Biochemist: The target is a Microcin J25-processing protein McjB C-terminal domain-containing protein from Microbacteriaceae: MNFDDVRATVDDVIEAMFKTHPYEHLFVRDGWPAASCESVAVAVAAVLEDRDLGQWTMVTAGRPGEANGHAWLELRDDDGTVLFSIDYTLYQFPELSSGPFVGEGCTPAVYEFTDVRSEGSVWEWDWLGDETQPSRRLIRAVRAQLAEAEDEN

The starting design is a 91-residue minibinder: HRDRSRARSPEERERTREIQRELSERYEDIMENSDDRDEIKKFVKQINKQLNELYDKYEEVEENDGDEEVLEELFRQMKSLQIHAQTLRSR

Backbone model:
Amino acid sequence: MNFDDVRATVDDVIEAMFKTHPYEHLFVRDGWPAASCESVAVAVAAVLEDRDLGQWTMVTAGRPGEANGHAWLELRDDDGTVLFSIDYTLYQFPELSSGPFVGEGCTPAVYEFTDVRSEGSVWEWDWLGDETQPSRRLIRAVRAQLAEAEDEN
Amino acid sequence: HRDRSRARSPEERERTREIQRELSERYEDIMENSDDRDEIKKFVKQINKQLNELYDKYEEVEENDGDEEVLEELFRQMKSLQIHAQTLRSR
């Protein structure tokens, strides 16, 4: 696995999200990175698969006493060991980080968001829904932006 | 007579505000009174249906006259619904 290609892909997806029409993910224009953890996870995981850069586990988890949770991506080996994590919106929690986490091992979020609610493929995420749903629309919009950039080259 | 039902018409804007108020009231009721996952899933689908209608209205206003006041109101309405849906998904 080439983690430089993973990092480049993450950067490409984030840039594409900022280039999509604002209503596809309103928080790029207002409040970023708040409320963006799920959107980033699904878009990044989809494009990493498009580029044959692995099948990533989307983790959603909560903290005790809080309704809102957090979501991130993990690349795991066959034993379940986390090799690499993509937690681009971690810094929406300034007590945990001053910036994104994209690197080897676990995100710092694992020590705070201990109540795991789901984990698995983004394509099996309960809220992904059908082709009319916001997360599906976002994936298509990001793919379209990346395809347009590729054709220009 | 003219078509007054377009997205920027005062009548259509008020109808949308009424829908947004009803959705916000139901959101508050669910957050206070319900842990029923099926009810929450049904309501998130209702929110997303309204989001799709607001996306269409935004696109219509943007393509026709770009009325900034209407676009800003639609933006706030869509953002409110996206926040509600995210919070409900976390339940």
């Amino acid at each position: 696995m080439n983690f430089d290609d993973v990092r480049a892909t993450v950067d490409d997806v984030i840039e594409a999200m900022f280039k999509t029409h604002p209503y596809e993910h309103l928080f790029v224009r207002d409040g970023w990175p708040a409320a963006s953890c799920e959107s980033v996870a699904v878009a990044v995981a989809a494009v990493l698969e498009d580029r044959d850069l692995g099948q990533w586990t989307m983790v959603t988890a909560g903290r005790p006493g809080e309704a809102n949770g957090h979501a991130w991506l993990e690349l795991r080996d066959d034993d379940g060991t986390v090799l690499f994590s993509i937690d681009y919106t971690l810094y929406q929690f300034p007590e945990l980080s001053s910036g994104p986490f994209v690197g080897e091992g676990c995100t710092p979020a694992v020590y705070e968001f201990t109540d795991v609610r789901s984990e698995g493929s983004v394509w099996e995420w309960d809220w992904l829904g059908d082709e009319t749903q916001p997360s599906r629309r976002l994936i298509r919009a990001v793919r379209a932006q990346l395809a347009e950039a590729e054709d220009e080259n | 007579h003219r078509d007054r039902s377009r997205a920027r018409s005062p009548e259509e804007r008020e109808r949308t505000r009424e829908i947004q108020r009803e959705l916000s009231e139901r959101y508050e009721d669910i957050m206070e009174n319900s842990d029923d996952r099926d009810e929450i899933k049904k309501f998130v689908k209702q929110i997303n249906k309204q989001l799709n209608e607001l996306y269409d209205k935004y696109e219509e206003v943007e393509e026709n006259d770009g009325d900034e006041e209407v676009l800003e109101e639609l933006f706030r309405q869509m953002k409110s619904l996206q926040i509600h849906a995210q919070t409900l998904r976390s339940r």

How does it sit?

Structural biologist: Binder helix 3 runs from the target's Trp127 past Pro134 to Tyr23 and His21. Helix 4 covers target Leu26 and Phe27, with salt bridges from Lys79 to target Asp30 and from Arg89 to target Glu38. All structures and binding effects here are predictions, not experimental findings.

Biochemist: With that design as the reference, what does K41E/N52R/Y55W/E59Y do?

Structural biologist: Predicted binding is about the same, so the reference stays. These helix 3 changes shift the pose. Trp55 leaves target Tyr23 and Arg137 for Pro22 and Val28, while Arg52 trades a hydrogen bond to the target's Thr132 backbone for packing on Leu26. Gains and losses may cancel.

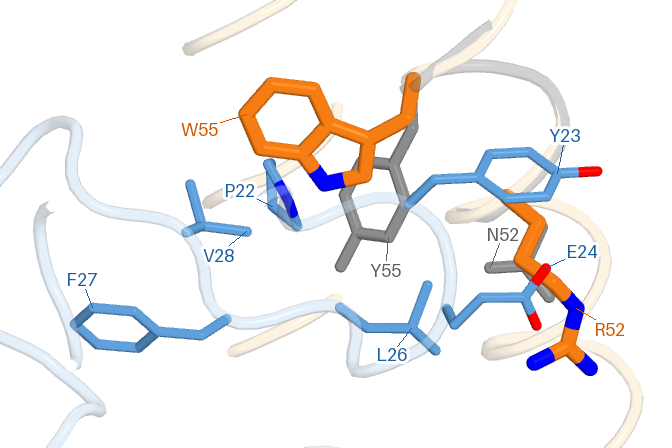
Y55W and N52R near target Pro22, Leu26 and Val28, with the old binder laid onto the new pose, old side chains gray, new ones orange and target residues blue. These views use one predicted model apiece and draw its polar contacts as dashes; the text follows the consensus of the predictions, so the two can differ.

Biochemist: And K41Y alone?

Structural biologist: No real change is expected, and it is not kept. Tyrosine lies against target Trp127 as lysine does, so a ring seems to add little here.

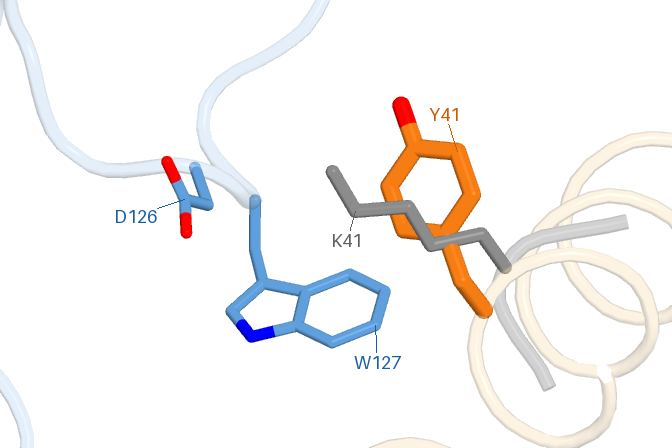
K41Y beside target Asp126 and Trp127.

Biochemist: What about Y55F/K79E?

Structural biologist: The prediction is level again, and neither change is kept. Phe55 still rests on target Tyr23 and Arg137 without the hydroxyl. Glu79 puts a like charge beside target Asp30, but binder Arg76 takes over the salt bridge, perhaps compensating.

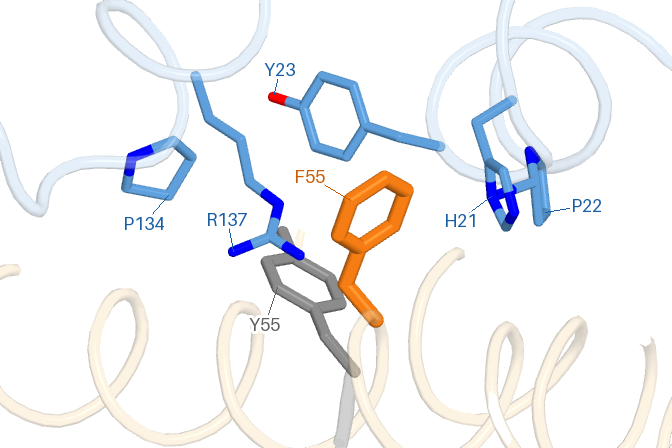
Y55F near target Tyr23 and Arg137.

Biochemist: How does I83L/Q86I fare?

Structural biologist: It is predicted to boost binding and becomes the reference. On helix 4, Leu83 keeps the contact with target Phe27. Glutamine at 86 touches target Ala35, whereas isoleucine reaches Phe27 too. A more hydrophobic cover for that ring plausibly helps, though the two changes share the credit.

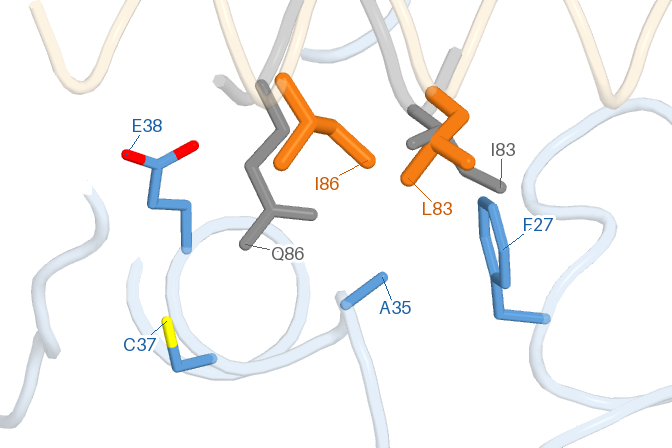
Q86I and I83L near target Phe27 and Ala35.

Biochemist: What happens with I40F/F75V/T87L/R89M?

Structural biologist: A large predicted loss, so the reference holds. Met89 still lies on target Trp125 and Trp127 but cannot form the salt bridge to Glu38. Small Val75 touches target Tyr23 in place of Pro22, Leu26 and Arg29. These losses may outweigh Phe40's new packing on target Trp127 and Leu87's backbone hydrogen bond to target Asn68.

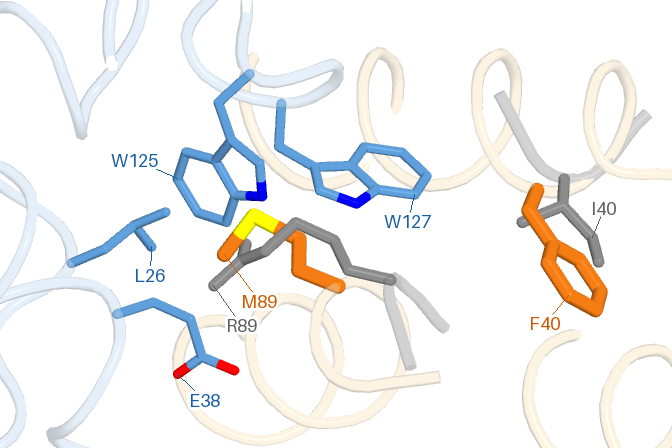
R89M and I40F near target Glu38, Trp125 and Trp127.

Biochemist: And K41T/N52E/Y58A/Q82K?

Structural biologist: It is expected to hurt badly and is dropped. The mutant has no reliable placement, so its contacts cannot be read. In the reference, Tyr58 covers target His21 and Tyr23, and Gln82 hydrogen-bonds to the target backbone at Tyr23 and Leu26. Removing that ring and adding a charge at 82 could both be costly.

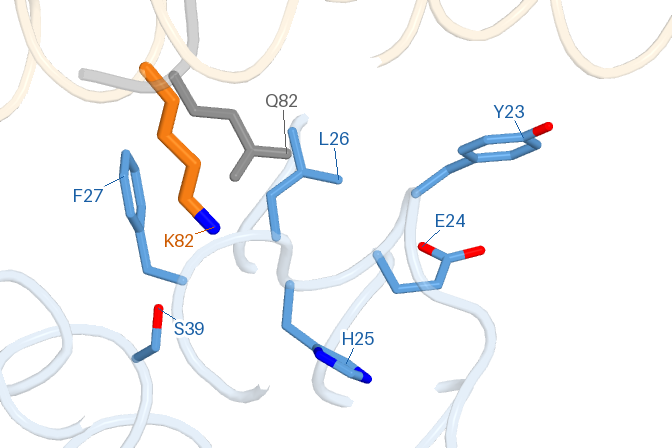
Q82K with target Tyr23, Leu26 and Phe27.

Biochemist: What does S90T do?

Structural biologist: It is predicted to diminish binding, so serine stays. At this end of helix 4, the residue loses its backbone hydrogen bond to target Arg117 and bonds to target Asn68 instead. The extra methyl group may fit poorly beside that loop.

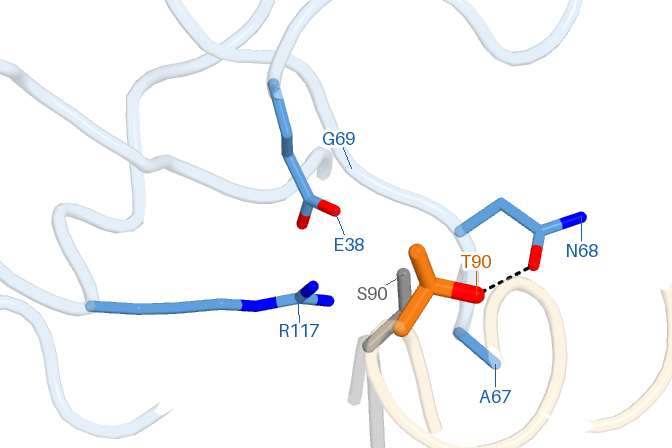
S90T near target Asn68 and Arg117.

Biochemist: What about K41Y/S90I?

Structural biologist: This is a predicted loss and is set aside. Tyr41 still touches target Trp127, while Ile90 packs against target Asn68 and Gly69 and retains the Arg117 bond. Since K41Y is neutral on the starting design, suspicion falls on Ile90. Like threonine, it branches close to the backbone, which this site may dislike.

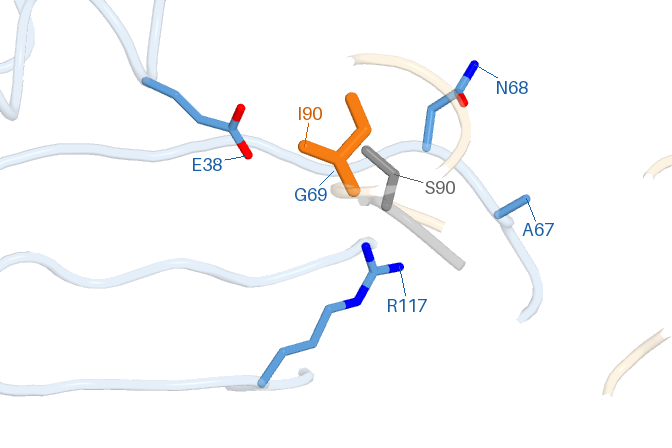
S90I near target Asn68, Gly69 and Arg117.

Biochemist: And E62D?

Structural biologist: That change is expected to hurt, so glutamate remains. The shorter acid on helix 3 still hydrogen-bonds to target His21, but binder Phe75 loses target Pro22 and binder Lys79 loses target Leu26. Holding the bond with less reach may disturb the fit elsewhere.

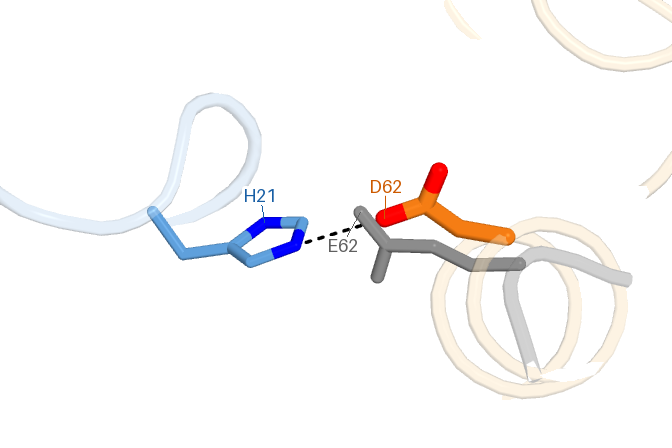
E62D beside target His21.

Biochemist: How does R37L/K41Q/E62R/F75M compare?

Structural biologist: Predicted binding is greatly diminished, and the reference stands. Arg62 only grazes target His21, losing the hydrogen bond, and Met75 keeps target Leu26 but not Pro22 or Arg29. Leu37 and Gln41 also remove positive charge near target Asp126. Any of these could contribute.

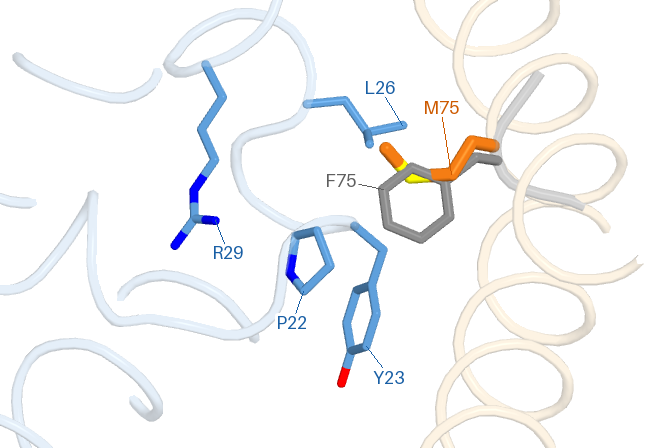
F75M near target Pro22, Leu26 and Arg29.

Biochemist: What about N48D/E62K/K79R/R89H?

Structural biologist: A predicted loss, with nothing carried forward. Asp48 gives up the hydrogen bond to target Gln133, and Lys62 the one to target His21. His89 offers target Glu38 a hydrogen bond in place of a salt bridge and no longer covers Trp125. Arg79 keeps the bridge to target Asp30, but weaker polar pairing elsewhere may explain the result.

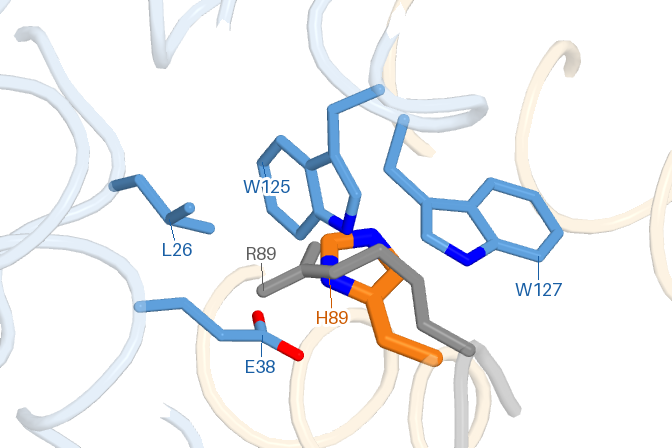
R89H near target Glu38, Trp125 and Trp127.

Biochemist: What does E59A do?

Structural biologist: It is expected to make little difference and is not adopted. Glu59 on helix 3 packs against target Tyr23 and hydrogen-bonds to it. Alanine does neither, so glutamate's contact apparently brings little net benefit.

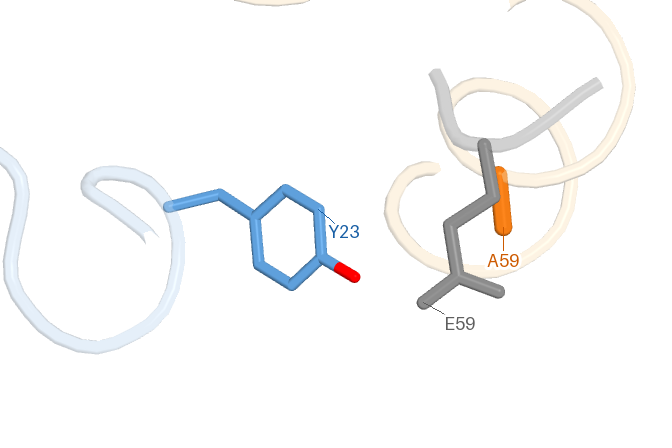
E59A beside target Tyr23.

Biochemist: And E59D?

Structural biologist: This is expected to help, and the mutant becomes the reference. Aspartate makes the same contacts with target Tyr23, perhaps with less flexibility to surrender. Binder Met78 gains target Leu26 and binder Gln82 gains target Phe27, although Gln82 loses its hydrogen bonds to the target backbone. The contacts alone do not settle the cause.

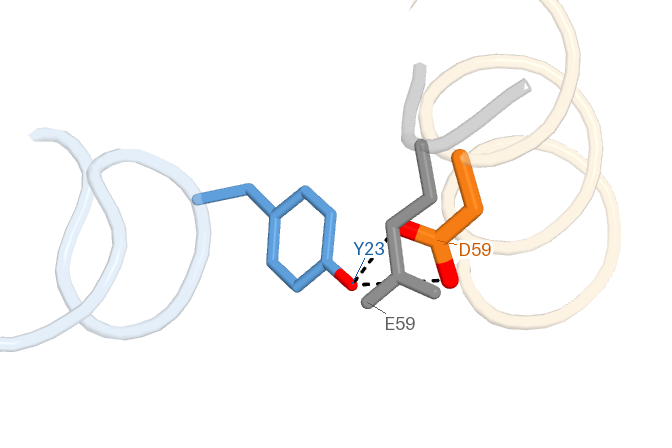
E59D beside target Tyr23.

Biochemist: How about Y58H/Q82D?

Structural biologist: It is predicted to diminish binding sharply and is discarded. The smaller His58 keeps target Tyr23 but loses His21. Asp82 loses target Phe27 and sets a charge against Leu26, where shedding water is probably costly. Their separate effects are unknown.

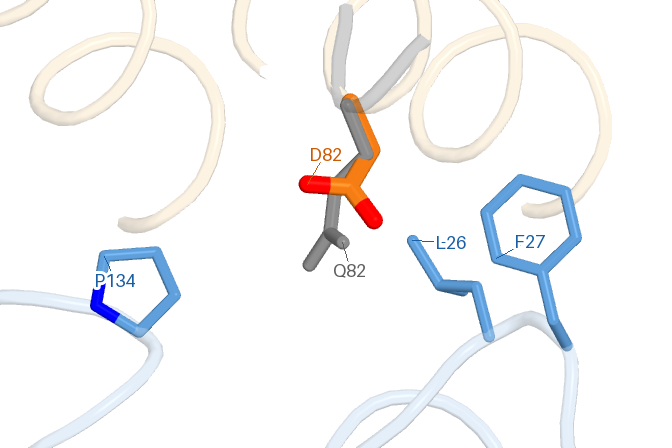
Q82D near target Leu26 and Phe27.

Biochemist: And V44W/Y55F/R89I/S90D?

Structural biologist: The predicted loss is large, leaving the reference in place. Trp44 adds contact with target Gln133, and Phe55 keeps tyrosine's partners. Ile89, however, forfeits the salt bridge to target Glu38. Asp90 pairs with target Arg117 but also sits close to Glu38, so replacing attraction to that acid with repulsion is a plausible cause.

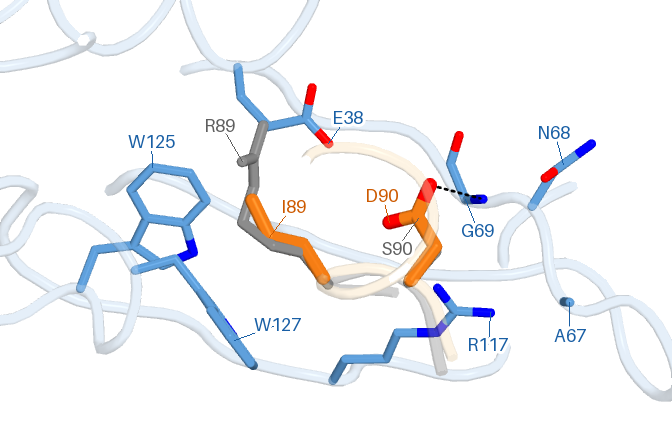
S90D and R89I near target Glu38, Arg117, Trp125 and Trp127.

Biochemist: What does H1S/R26K/L51M/R76Q do?

Structural biologist: It gives a predicted gain and becomes the reference. Binder positions 1 and 26 make no lasting target contact before or after. Met51 brushes target Leu26 where leucine brushes Pro134, and Gln76 just reaches target Arg29 and Asp30. Binder Lys79 regains packing on Asp30, but such small differences do not clearly explain the gain.

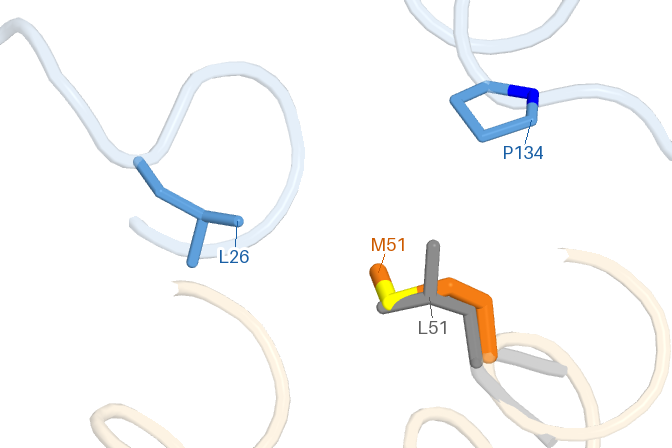
L51M near target Leu26 and Pro134.

Biochemist: Which design is best overall?

Structural biologist: That last mutant, carrying H1S/R26K/L51M/E59D/R76Q/I83L/Q86I. It has a confidently modelled interface and a large predicted gain over the start.

Its sequence is: SRDRSRARSPEERERTREIQRELSEKYEDIMENSDDRDEIKKFVKQINKQMNELYDKYDEVEENDGDEEVLEELFQQMKSLQLHAITLRSR

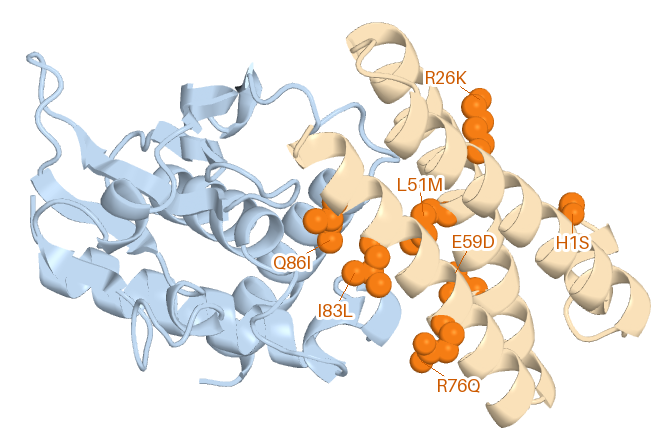
The final complex, with the target pale blue, the binder pale orange and side chains that differ from the start as orange spheres.

Biochemist: So what does this target want from a binder?

Structural biologist: The predictions favor hydrophobic cover for the target's Pro22, Leu26 and Phe27, supplied by binder Phe75, Met78, Leu83 and Ile86 alongside neutral Gln82. Aromatic rings at binder positions 55 and 58 rest on target Tyr23, and Val44 meets target Trp127.

Around that packing, they favor well-matched polar partners: binder Asp59 for target Tyr23, Glu62 for target His21, and Arg89 for target Glu38 and its neighboring tryptophans. Small Ser90 suits the target's Asn68 loop. Binder positions 41 and 79 appear more tolerant.

They argue against branching at binder position 90 and shortening the acid at 62. Less certainly, because these changes come in groups, they disfavor losing Arg89, shrinking the side chains at 58 or 75, and placing a charge at 82 or a positive one at 62.